# Substitutions in an antibody Fv against a cold-shock domain

The target is a cold-shock DNA-binding domain protein from the Terrabacteria group, possibly one domain of a longer chain.

Target sequence: MGRQNGTIKWYNFNKGYGFITREDETEIFVSYRSIEGNGYADLREGQKVSFDVETGQKGLEAVRVRVLD

Starting Fv: VH: QVQLVQSGSELKKPGASVKVSCKASGYTFTDYAINWVRQAPGQGLEWMGWILVDLGKPTYAQGFTGRFVFSLDTSVSTAYLQISSLKAEDTAVYYCARGAKLDSLDDSPEYNEIVWGQGTTVTVSS VL: DIQMTQSPSTLSASVGDRVTITCRASQSVGDELAWYQQKPGKAPKLLIYKASSLLSGVPSRFSGSGSGTEFTLTISSLQPDDFATYYCQQLLSSSHTFGQGTKLEIK

Predicted starting complex, target first:
């Protein structure tokens, strides 16, 4: 799957995961392990991100997640 | 039995350094973050930041980005707080706390339990 | 940082009273709010996670409610063991801020 853009729907810092709303309005799981650089500290609702999609044990997951802007 | 055991009280002079340890047991150390919390005498709880154990990545709260360093030794399931250039205002009880389980969609109470160490008193006086 | 403001700062009450402690966030934290009890010389103890979920082993007289920016901790019938300081903590943002605390004292 190619690189996609989306928006953080919500992210729970205490639990280290959240969901991204994709451009097609579907949602995709994101783990803290998959966030690049220092982006973990900046994640919040409404933040724009780019990512790749992979299939994991929990279904589709966002990986190599990078904060935009 | 999940447990965090901290190192003993420290008496230091201004300008010295201190390293507080927090040894974890009874759970998978890398599945959680370790938080550091400060409580000055007679004051409330102040979140200093945390460290993601499996990544070794610290996050510092505002005001704790200079003289405070979080680190780990995963071979002995231990987290550390180091404070350099100690000031009298650093006099406090320092707690470590294990947060909720990371990457868990399971809402079971055990995965939401926040477990605290007993605290370490650091006293800085001339 | 999200500011957490507790009210009242101090509460005097008698055994058997119903007491309510309020926590307000400067911006929405959803349901990512924990309540702690702390007695002098001891580490804080988690009572409630996710605003309203009671941790196993915590007496049922404790309850939590609220979402977004306003949260309450209620003790339905105060017992002698409940005189302590109570803190809320938001866990949504990257800075897990505490409220300033509410000291619950015996009248």
């Amino acid at each position: 799957m190619g690189r996609q853009n989306g928006t953080i729907k919500w992210y729970n810092f205490n639990k280290g995961y959240g969901f991204i709303t994709r451009e097609d309005e579907t949602e995709i799981f994101v783990s803290y392990r998959s966030i690049e650089g220092n982006g973990y500290a900046d994640l919040r609702e409404g933040q724009k991100v780019s990512f790749d999609v992979e299939t994991g044990q929990k279904g589709l997951e966002a990986v190599r997640v990078r904060v935009l802007d | 039995q999940v447990q965090l055991v901290q190192s003993g009280s420290e008496l230091k002079k201004p300008g010295a350094s201190v390293k507080v340890s927090c040894k974890a047991s009874g759970y998978t150390f890398t599945d959680y973050a370790i938080n550091w919390v400060r409580q000055a005498p007679g004051q409330g709880l102040e979140w200093m930041g945390w460290i993601l154990v499996d990544l070794g990545k610290p996050t510092y709260a505002q005001g704790f980005t200079g003289r405070f360093v979080f680190s780990l030794d995963t071979s002995v399931s231990t987290a550390y707080l180091q404070i350099s250039s100690l000031k009298a205002e650093d006099t406090a009880v320092y707690y470590c706390a294990r947060g909720a389980k990371l990457d868990s969609l399971d809402d079971s109470p055990e995965y939401n339990e926040i477990v605290w160490g007993q605290g370490t008193t650091v006293t800085v006086s001339s | 940082d999200i500011q957490m403001t507790q009210s009242p700062s101090t509460l005097s009450a008698s055994v058997g009273d119903r007491v309510t402690i309020t926590c307000r966030a400067s911006q929405s934290v959803g349901d990512e709010l924990a309540w702690y009890q702390q007695k002098p010389g001891k580490a804080p103890k988690l009572l409630i996670y996710k605003a309203s979920s009671l941790l196993s082993g915590v007496p049922s007289r404790f309850s939590g409610s609220g979402s977004g920016t306003e949260f309450t901790l209620t003790i339905s019938s105060l017992q002698p063991d409940d005189f302590a300081t109570y803190y809320c903590q938001q866990l949504l943002s990257s800075s897990h801020t505490f409220g300033q605390g509410t000291k619950l004292e015996i009248k």

The site spans the target's strand residues Y11, N12, G16, Y17, F29 and S31, helical residues Y32 and R33, and loop residues F13, N14, K15, I35, Y40, A41, R44 and K58. Binder residues are marked heavy or light and numbered sequentially along each chain, without an antibody numbering scheme. Unmarked residues belong to the target.

All structures and outcomes here are computed, and none comes from an experiment. Each candidate is built on the best design so far and compared with it.

## Candidate 1: heavy D103->L

Heavy D103, in CDR-H3, forms a salt bridge with R33, packs against Y32 and hydrogen-bonds to S31, K58 and the K15 backbone. With leucine here, the modelled complex seems more tightly bound, and the substitution is kept.

The leucine retains the backbone bond to K15 and lies against Y17 and Y32. Heavy S104 gains a hydrogen bond to K15, and heavy W47 meets F13. A nonpolar side chain probably suits these tyrosines well enough to outweigh the lost polar contacts.

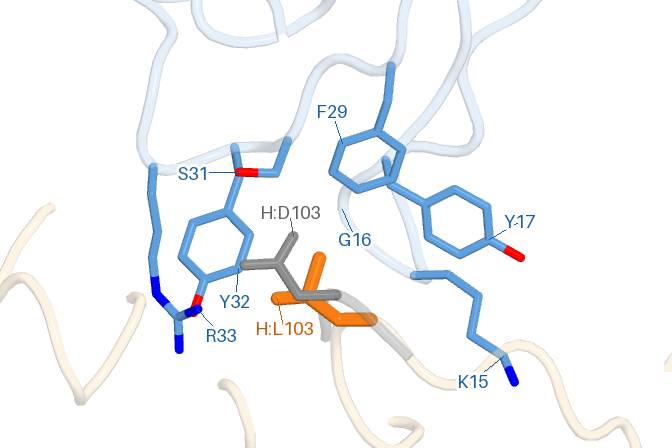
Heavy D103->L near K15, Y17, Y32 and R33, with the old side chain gray, the new one orange and target residues blue. In every panel, a dashed line is a polar contact in that particular model; only those that persist from model to model count as bonds in the text.

## Candidate 2: heavy L102->I/S104->N

In CDR-H3, heavy L102 rests on Y32 and heavy S104 hydrogen-bonds to K15. The pair is a predicted loss for binding and is dropped.

Isoleucine still touches Y32, but asparagine only grazes Y17, and K15 loses its hydrogen bonds to heavy positions 104 and 112. K15 now lies near both light E32 and the like-charged light K50. This rearrangement may be the cost, though neither substitution is isolated.

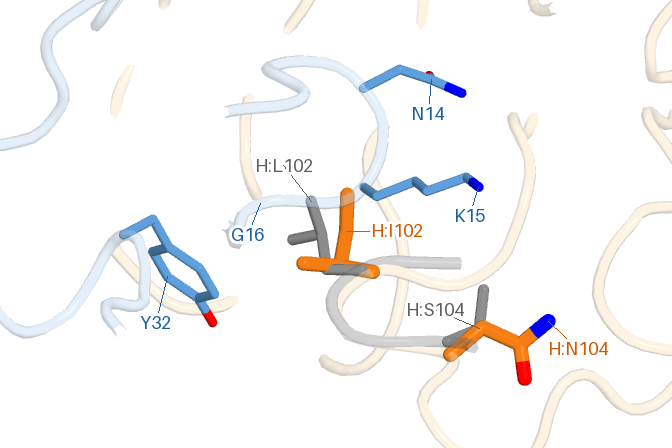
Heavy L102->I/S104->N beside N14, K15, G16 and Y32.

## Candidate 3: heavy K57->E/S104->V

Heavy K57, in CDR-H2, brushes I35 and G37, while heavy S104 bonds to K15. This variant is predicted to bind about as favorably as the best design so far, which stays in place.

Glutamate finds no lasting partner, valine only skims K15 and Y17, and heavy L103 leaves Y17. Unless the two changes offset each other, neither the lysine's glancing contacts nor the serine's hydrogen bond seems essential.

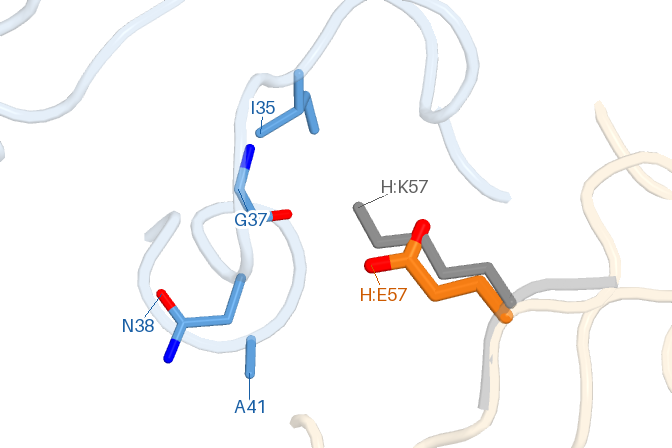
Heavy K57->E beside I35, G37, N38 and A41.

## Candidate 4: heavy L102->F/S104->D

The original residues contact Y32 and K15, respectively. The variant's predicted affinity is lower than that of the best design so far, so it is set aside.

Phenylalanine spreads across K15, G16 and Y32, while aspartate makes only faint contact with K15 and Y17. Heavy L105 reaches F29, and heavy W47 loses F13. The broader packing apparently fails to compensate, and the new acid forms no salt bridge with K15.

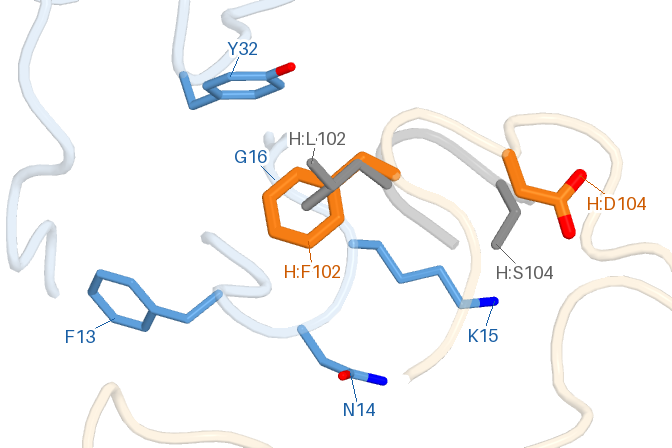
Heavy L102->F/S104->D beside F13, N14, K15, G16 and Y32.

## Candidate 5: heavy L102->F/L105->G

Heavy L102 packs against Y32, and heavy L105, further along CDR-H3, against Y17. Set against the best design so far, this variant is computed to be a weaker binder and is discarded.

The phenylalanine touches N14, K15 and Y32, but glycine hardly reaches Y17. Heavy W47 loses F13, and heavy S104 loses K15. Uncovering Y17 plausibly hurts, although the phenylalanine, shared with candidate 4, may also contribute.

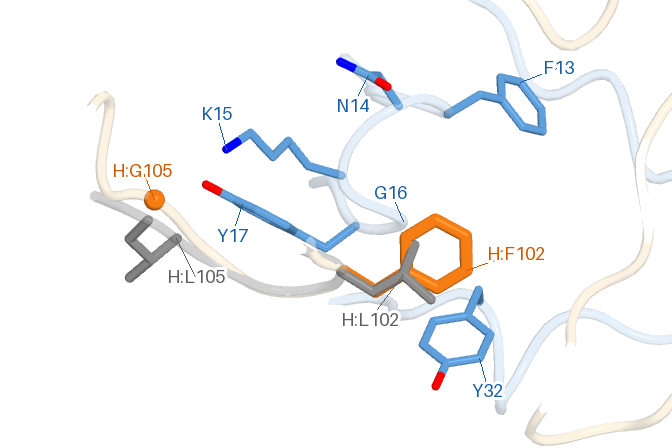
Heavy L102->F/L105->G among F13, N14, K15, G16, Y17 and Y32.

## Candidate 6: heavy S104->W

Heavy S104 offers a small polar side chain and a hydrogen bond to K15. With tryptophan, the predicted complex seems more loosely bound, so serine stays.

The K15 bond gives way to a backbone hydrogen bond with Y17, and the large ring finds no packing partner on the target. Since valine was tolerated in candidate 3, bulk is a likelier problem than the missing bond alone.

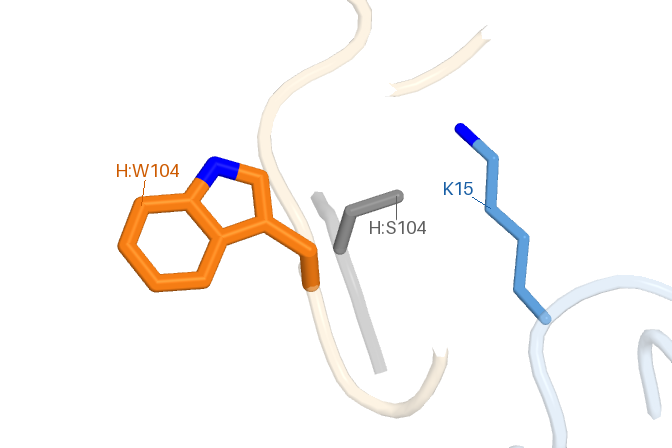
Heavy S104->W beside K15.

## Candidate 7: heavy D54->V

Heavy D54, in CDR-H2, forms a salt bridge with R33 and both packs against and hydrogen-bonds to Y32. Valine is a large predicted loss for binding and is rejected.

It preserves only the packing on Y32. Elsewhere, heavy A100 gains a backbone bond to N14 and heavy W47 loses F13. The carboxylate probably matters because it satisfies both helical residues, and it has been R33's only salt-bridge partner since candidate 1.

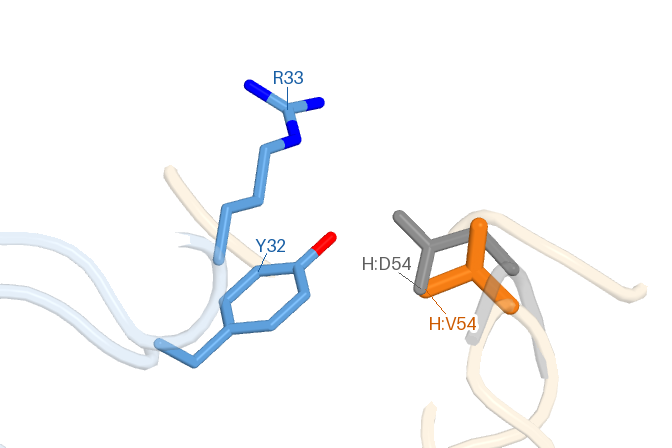
Heavy D54->V beside Y32 and R33.

## Candidate 8: heavy L105->M/light S94->L

Heavy L105 lies on Y17, and light S94, in CDR-L3, on F13. The variant is predicted to bind more favorably than the best design so far, and both substitutions carry forward.

Methionine spans Y17 and F29, and leucine covers F13, Y40 and A41, while heavy W47 and W50 lose their packing at F13. Wider nonpolar contact on two aromatic patches is the likely benefit, but each substitution's share is unknown.

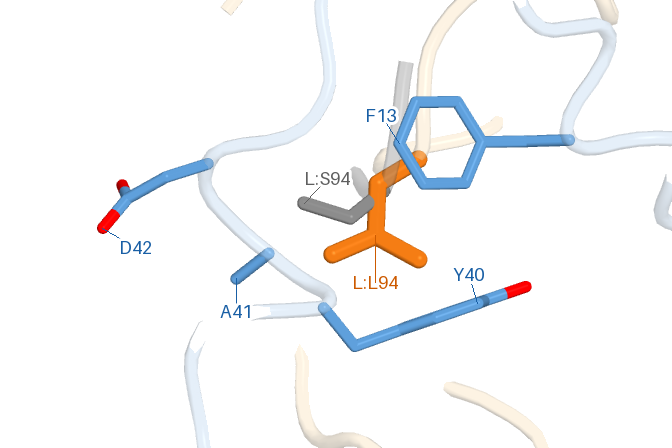
Light S94->L beside F13, Y40, A41 and D42.

## Candidate 9: heavy N112->Q/light H96->F

Heavy N112, in CDR-H3, hydrogen-bonds to K15, and light H96, in CDR-L3, grazes F13 and N14. The variant's computed affinity is higher, making it the best design so far.

Phenylalanine packs against F13, whereas glutamine only brushes N14. Heavy W50 returns to F13, heavy D107 pairs with K15, and heavy K57 meets Y40 as light L94 leaves it. Better enclosure of F13 may explain the gain, though the glutamine could act indirectly.

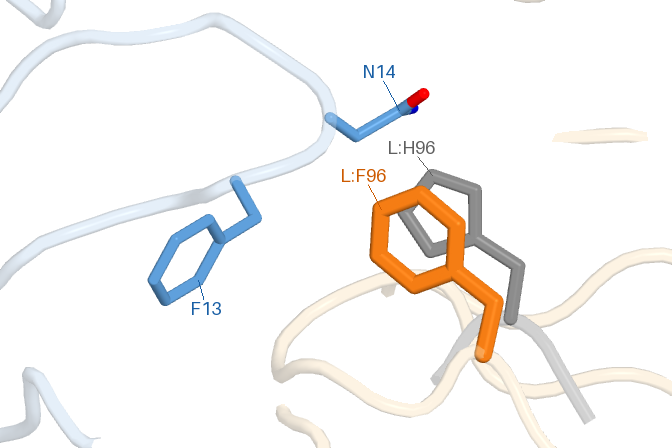
Light H96->F beside F13 and N14.

## Candidate 10: heavy L102->P/light F96->V

Heavy L102 sits against Y32 and light F96 against F13. This variant is predicted to be a much weaker binder than the best design so far and is dropped.

Proline keeps contact with Y32, but valine falls short of the target, and light E32 stops packing on N14. New contacts from heavy T59 to A41 and heavy L103 to R33 do not rescue it. Lost F13 packing and a constrained CDR-H3 backbone are both plausible causes.

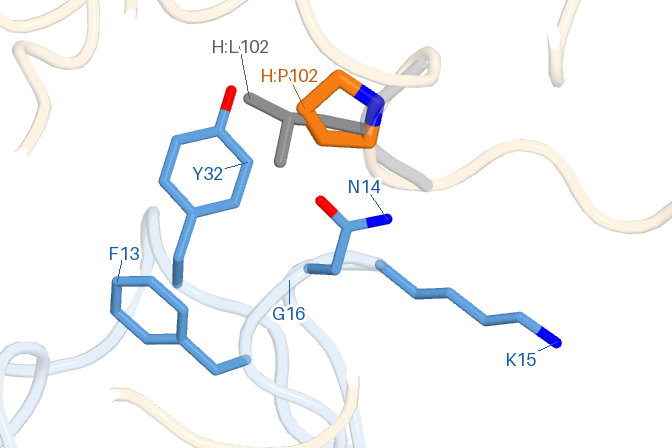
Heavy L102->P beside F13, N14, K15, G16 and Y32.

## Candidate 11: heavy D54->I/light Q27->I

Heavy D54 engages Y32 and R33, while light Q27, in CDR-L1, has no persistent target contact. With both isoleucines, the modelled complex seems far more loosely bound, and neither is kept.

Heavy I54 packs on Y32 without the hydrogen bond or salt bridge, and light I27 remains out of contact. Heavy L52 also loses Y32, and heavy K57 loses Y40. The resemblance to candidate 7 points to the missing carboxylate.

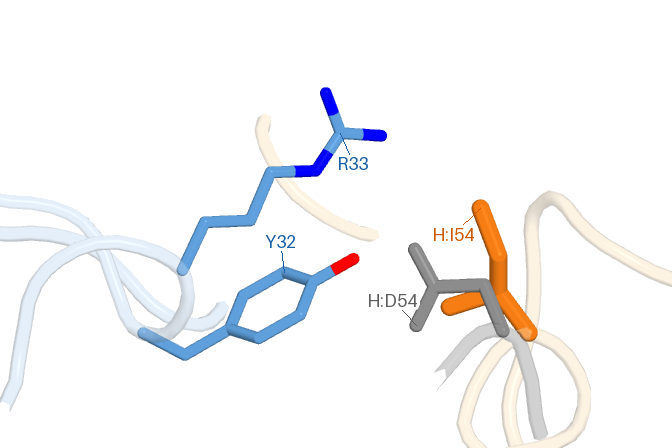
Heavy D54->I beside Y32 and R33.

## Candidate 12: heavy K57->I/light Q27->L

Heavy K57 now lies against Y40, and light Q27 has no target partner. The pair is a computed loss for binding and is set aside.

Neither new residue holds a contact. Heavy W50 leaves F13, and N14 loses both light E32 packing and its backbone bond to light L91. Losing Y40 may matter here, since the lysine did not yet pack there in candidate 3. The local contacts do not explain the more distant changes.

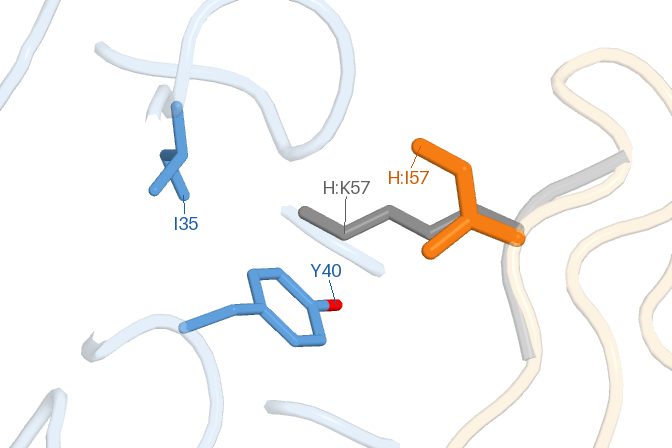
Heavy K57->I beside I35 and Y40.

## Candidate 13: heavy M105->F/light F96->H

Heavy M105 covers Y17 and F29, and light F96 touches F13. This variant is predicted to bind less favorably than the best design so far, which is retained.

Heavy F105 keeps both aromatic partners and adds K58, while the restored histidine packs on N14 instead of F13. Light E32 and L91 lose contacts with N14, and heavy K57 loses Y40. A poorer fit around F13 and N14 seems likely, though the heavy substitution cannot be cleared.

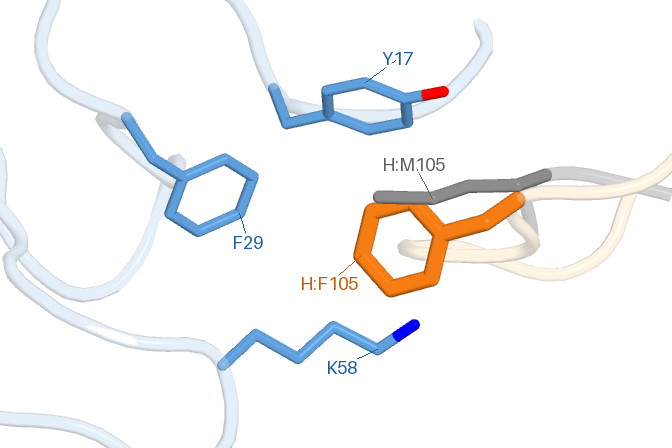
Heavy M105->F beside Y17, F29 and K58.

## Candidate 14: heavy K57->R/light S95->P

Heavy K57 packs against Y40, while light S95, in CDR-L3, makes no lasting target contact. The variant's predicted affinity is higher, and it becomes the best design so far.

Arginine keeps Y40 and adds a hydrogen bond to the I35 backbone, a good match for its long, donor-rich side chain. Proline stays off the target but might steady the loop between light L94 and F96. Either could supply the gain.

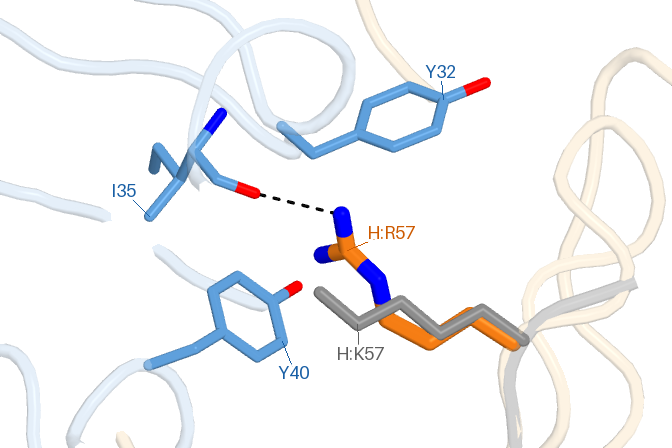
Heavy K57->R beside Y32, I35 and Y40.

## Candidate 15: heavy L102->G/D107->R

Heavy L102 rests on Y32, and heavy D107, also in CDR-H3, forms a salt bridge with K15. This variant is computed to be a much weaker binder and is rejected.

The binder shifts on the target, and neither new residue keeps a contact. Heavy L103 loses Y17, S31 and its backbone bond to K15. Glycine may loosen the loop, while arginine replaces K15's partner with a like charge.

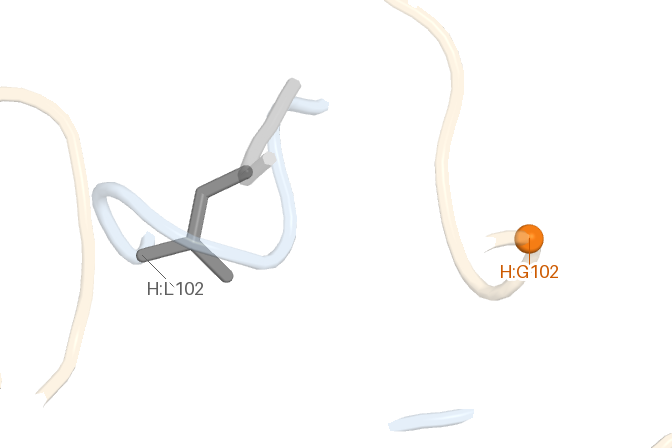
Heavy L102->G, with the previous binder superimposed on the new pose and no target residue near enough to draw.

## Candidate 16: light S93->G

Light S93, in CDR-L3, only brushes F13 and R44. With glycine, the modelled complex seems about as tightly bound, and serine is retained.

Glycine still grazes F13. The serine side chain probably contributes little at this edge of the interface.

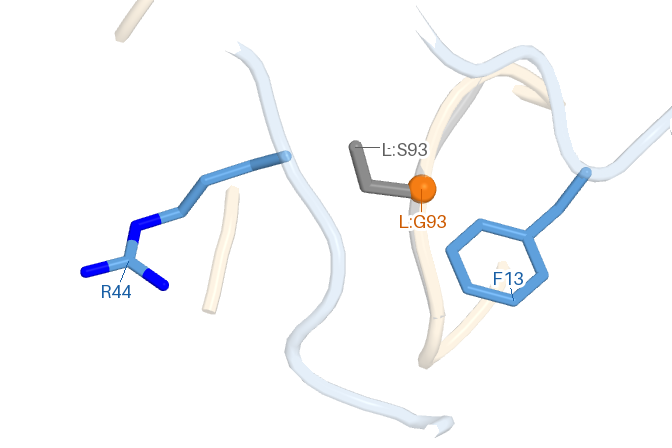
Light S93->G beside F13 and R44.

## Candidate 17: heavy L102->Y/light L94->V

Heavy L102 contacts Y32. Light L94 packs against F13 and A41 and makes a backbone hydrogen bond to R44. The pair is a large predicted loss for binding and is discarded.

Tyrosine reaches N14, K15, G16 and Y32, but valine keeps only F13. Heavy L52 loses Y32, heavy L103 loses S31, and light E32 stops packing on N12. The ring may displace neighboring contacts while the shorter valine gives up its own.

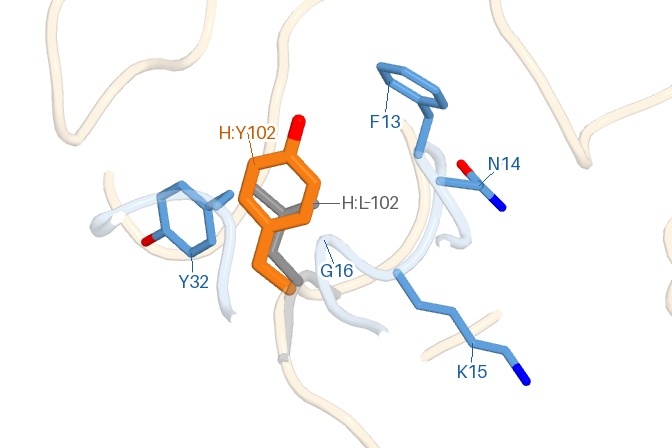
Heavy L102->Y beside F13, N14, K15, G16 and Y32.

## The resulting design

Candidate 14 is the best overall, carrying heavy K57->R/D103->L/L105->M/N112->Q and light S94->L/S95->P/H96->F. It is predicted to bind far better than the starting Fv, with a confidently modelled interface.

Final Fv: VH: QVQLVQSGSELKKPGASVKVSCKASGYTFTDYAINWVRQAPGQGLEWMGWILVDLGRPTYAQGFTGRFVFSLDTSVSTAYLQISSLKAEDTAVYYCARGAKLLSMDDSPEYQEIVWGQGTTVTVSS VL: DIQMTQSPSTLSASVGDRVTITCRASQSVGDELAWYQQKPGKAPKLLIYKASSLLSGVPSRFSGSGSGTEFTLTISSLQPDDFATYYCQQLLSLPFTFGQGTKLEIK

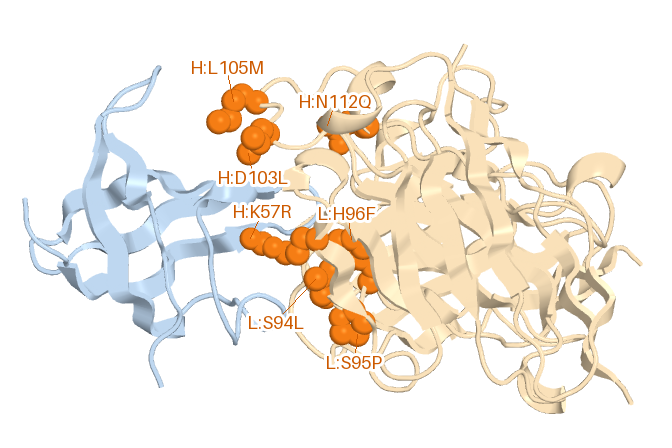
The final complex, with the target pale blue, the binder pale orange and side chains that differ from the start as orange spheres.

## What the predictions favor

The predictions favor nonpolar cover for the target's aromatic residues. Heavy L103 lies between Y17 and Y32, heavy M105 spans Y17 and F29, and heavy W50 with light L94 and F96 surrounds F13. Heavy L52, L55 and L102 add packing on Y32.

Among polar contacts, the aspartate at heavy 54, serving Y32 and R33, has the clearest support. The favored design also pairs heavy D107 with K15, uses heavy R57 to reach Y40 and the I35 backbone, and holds N12 and N14 with light E32. Backbone bonds from light L92, light L91 and heavy L103 secure F13, N14 and K15.

The changes to avoid are aliphatic replacements at heavy 54 and tryptophan at heavy 104. Paired substitutions also argue, less directly, against shortening heavy 105, light 94 or light 96, or reversing the charge at heavy 107. Leucine is the safest choice at heavy 102: every candidate replacing it has lower predicted affinity, even when an aromatic ring touches more of the target, though each carries a second substitution.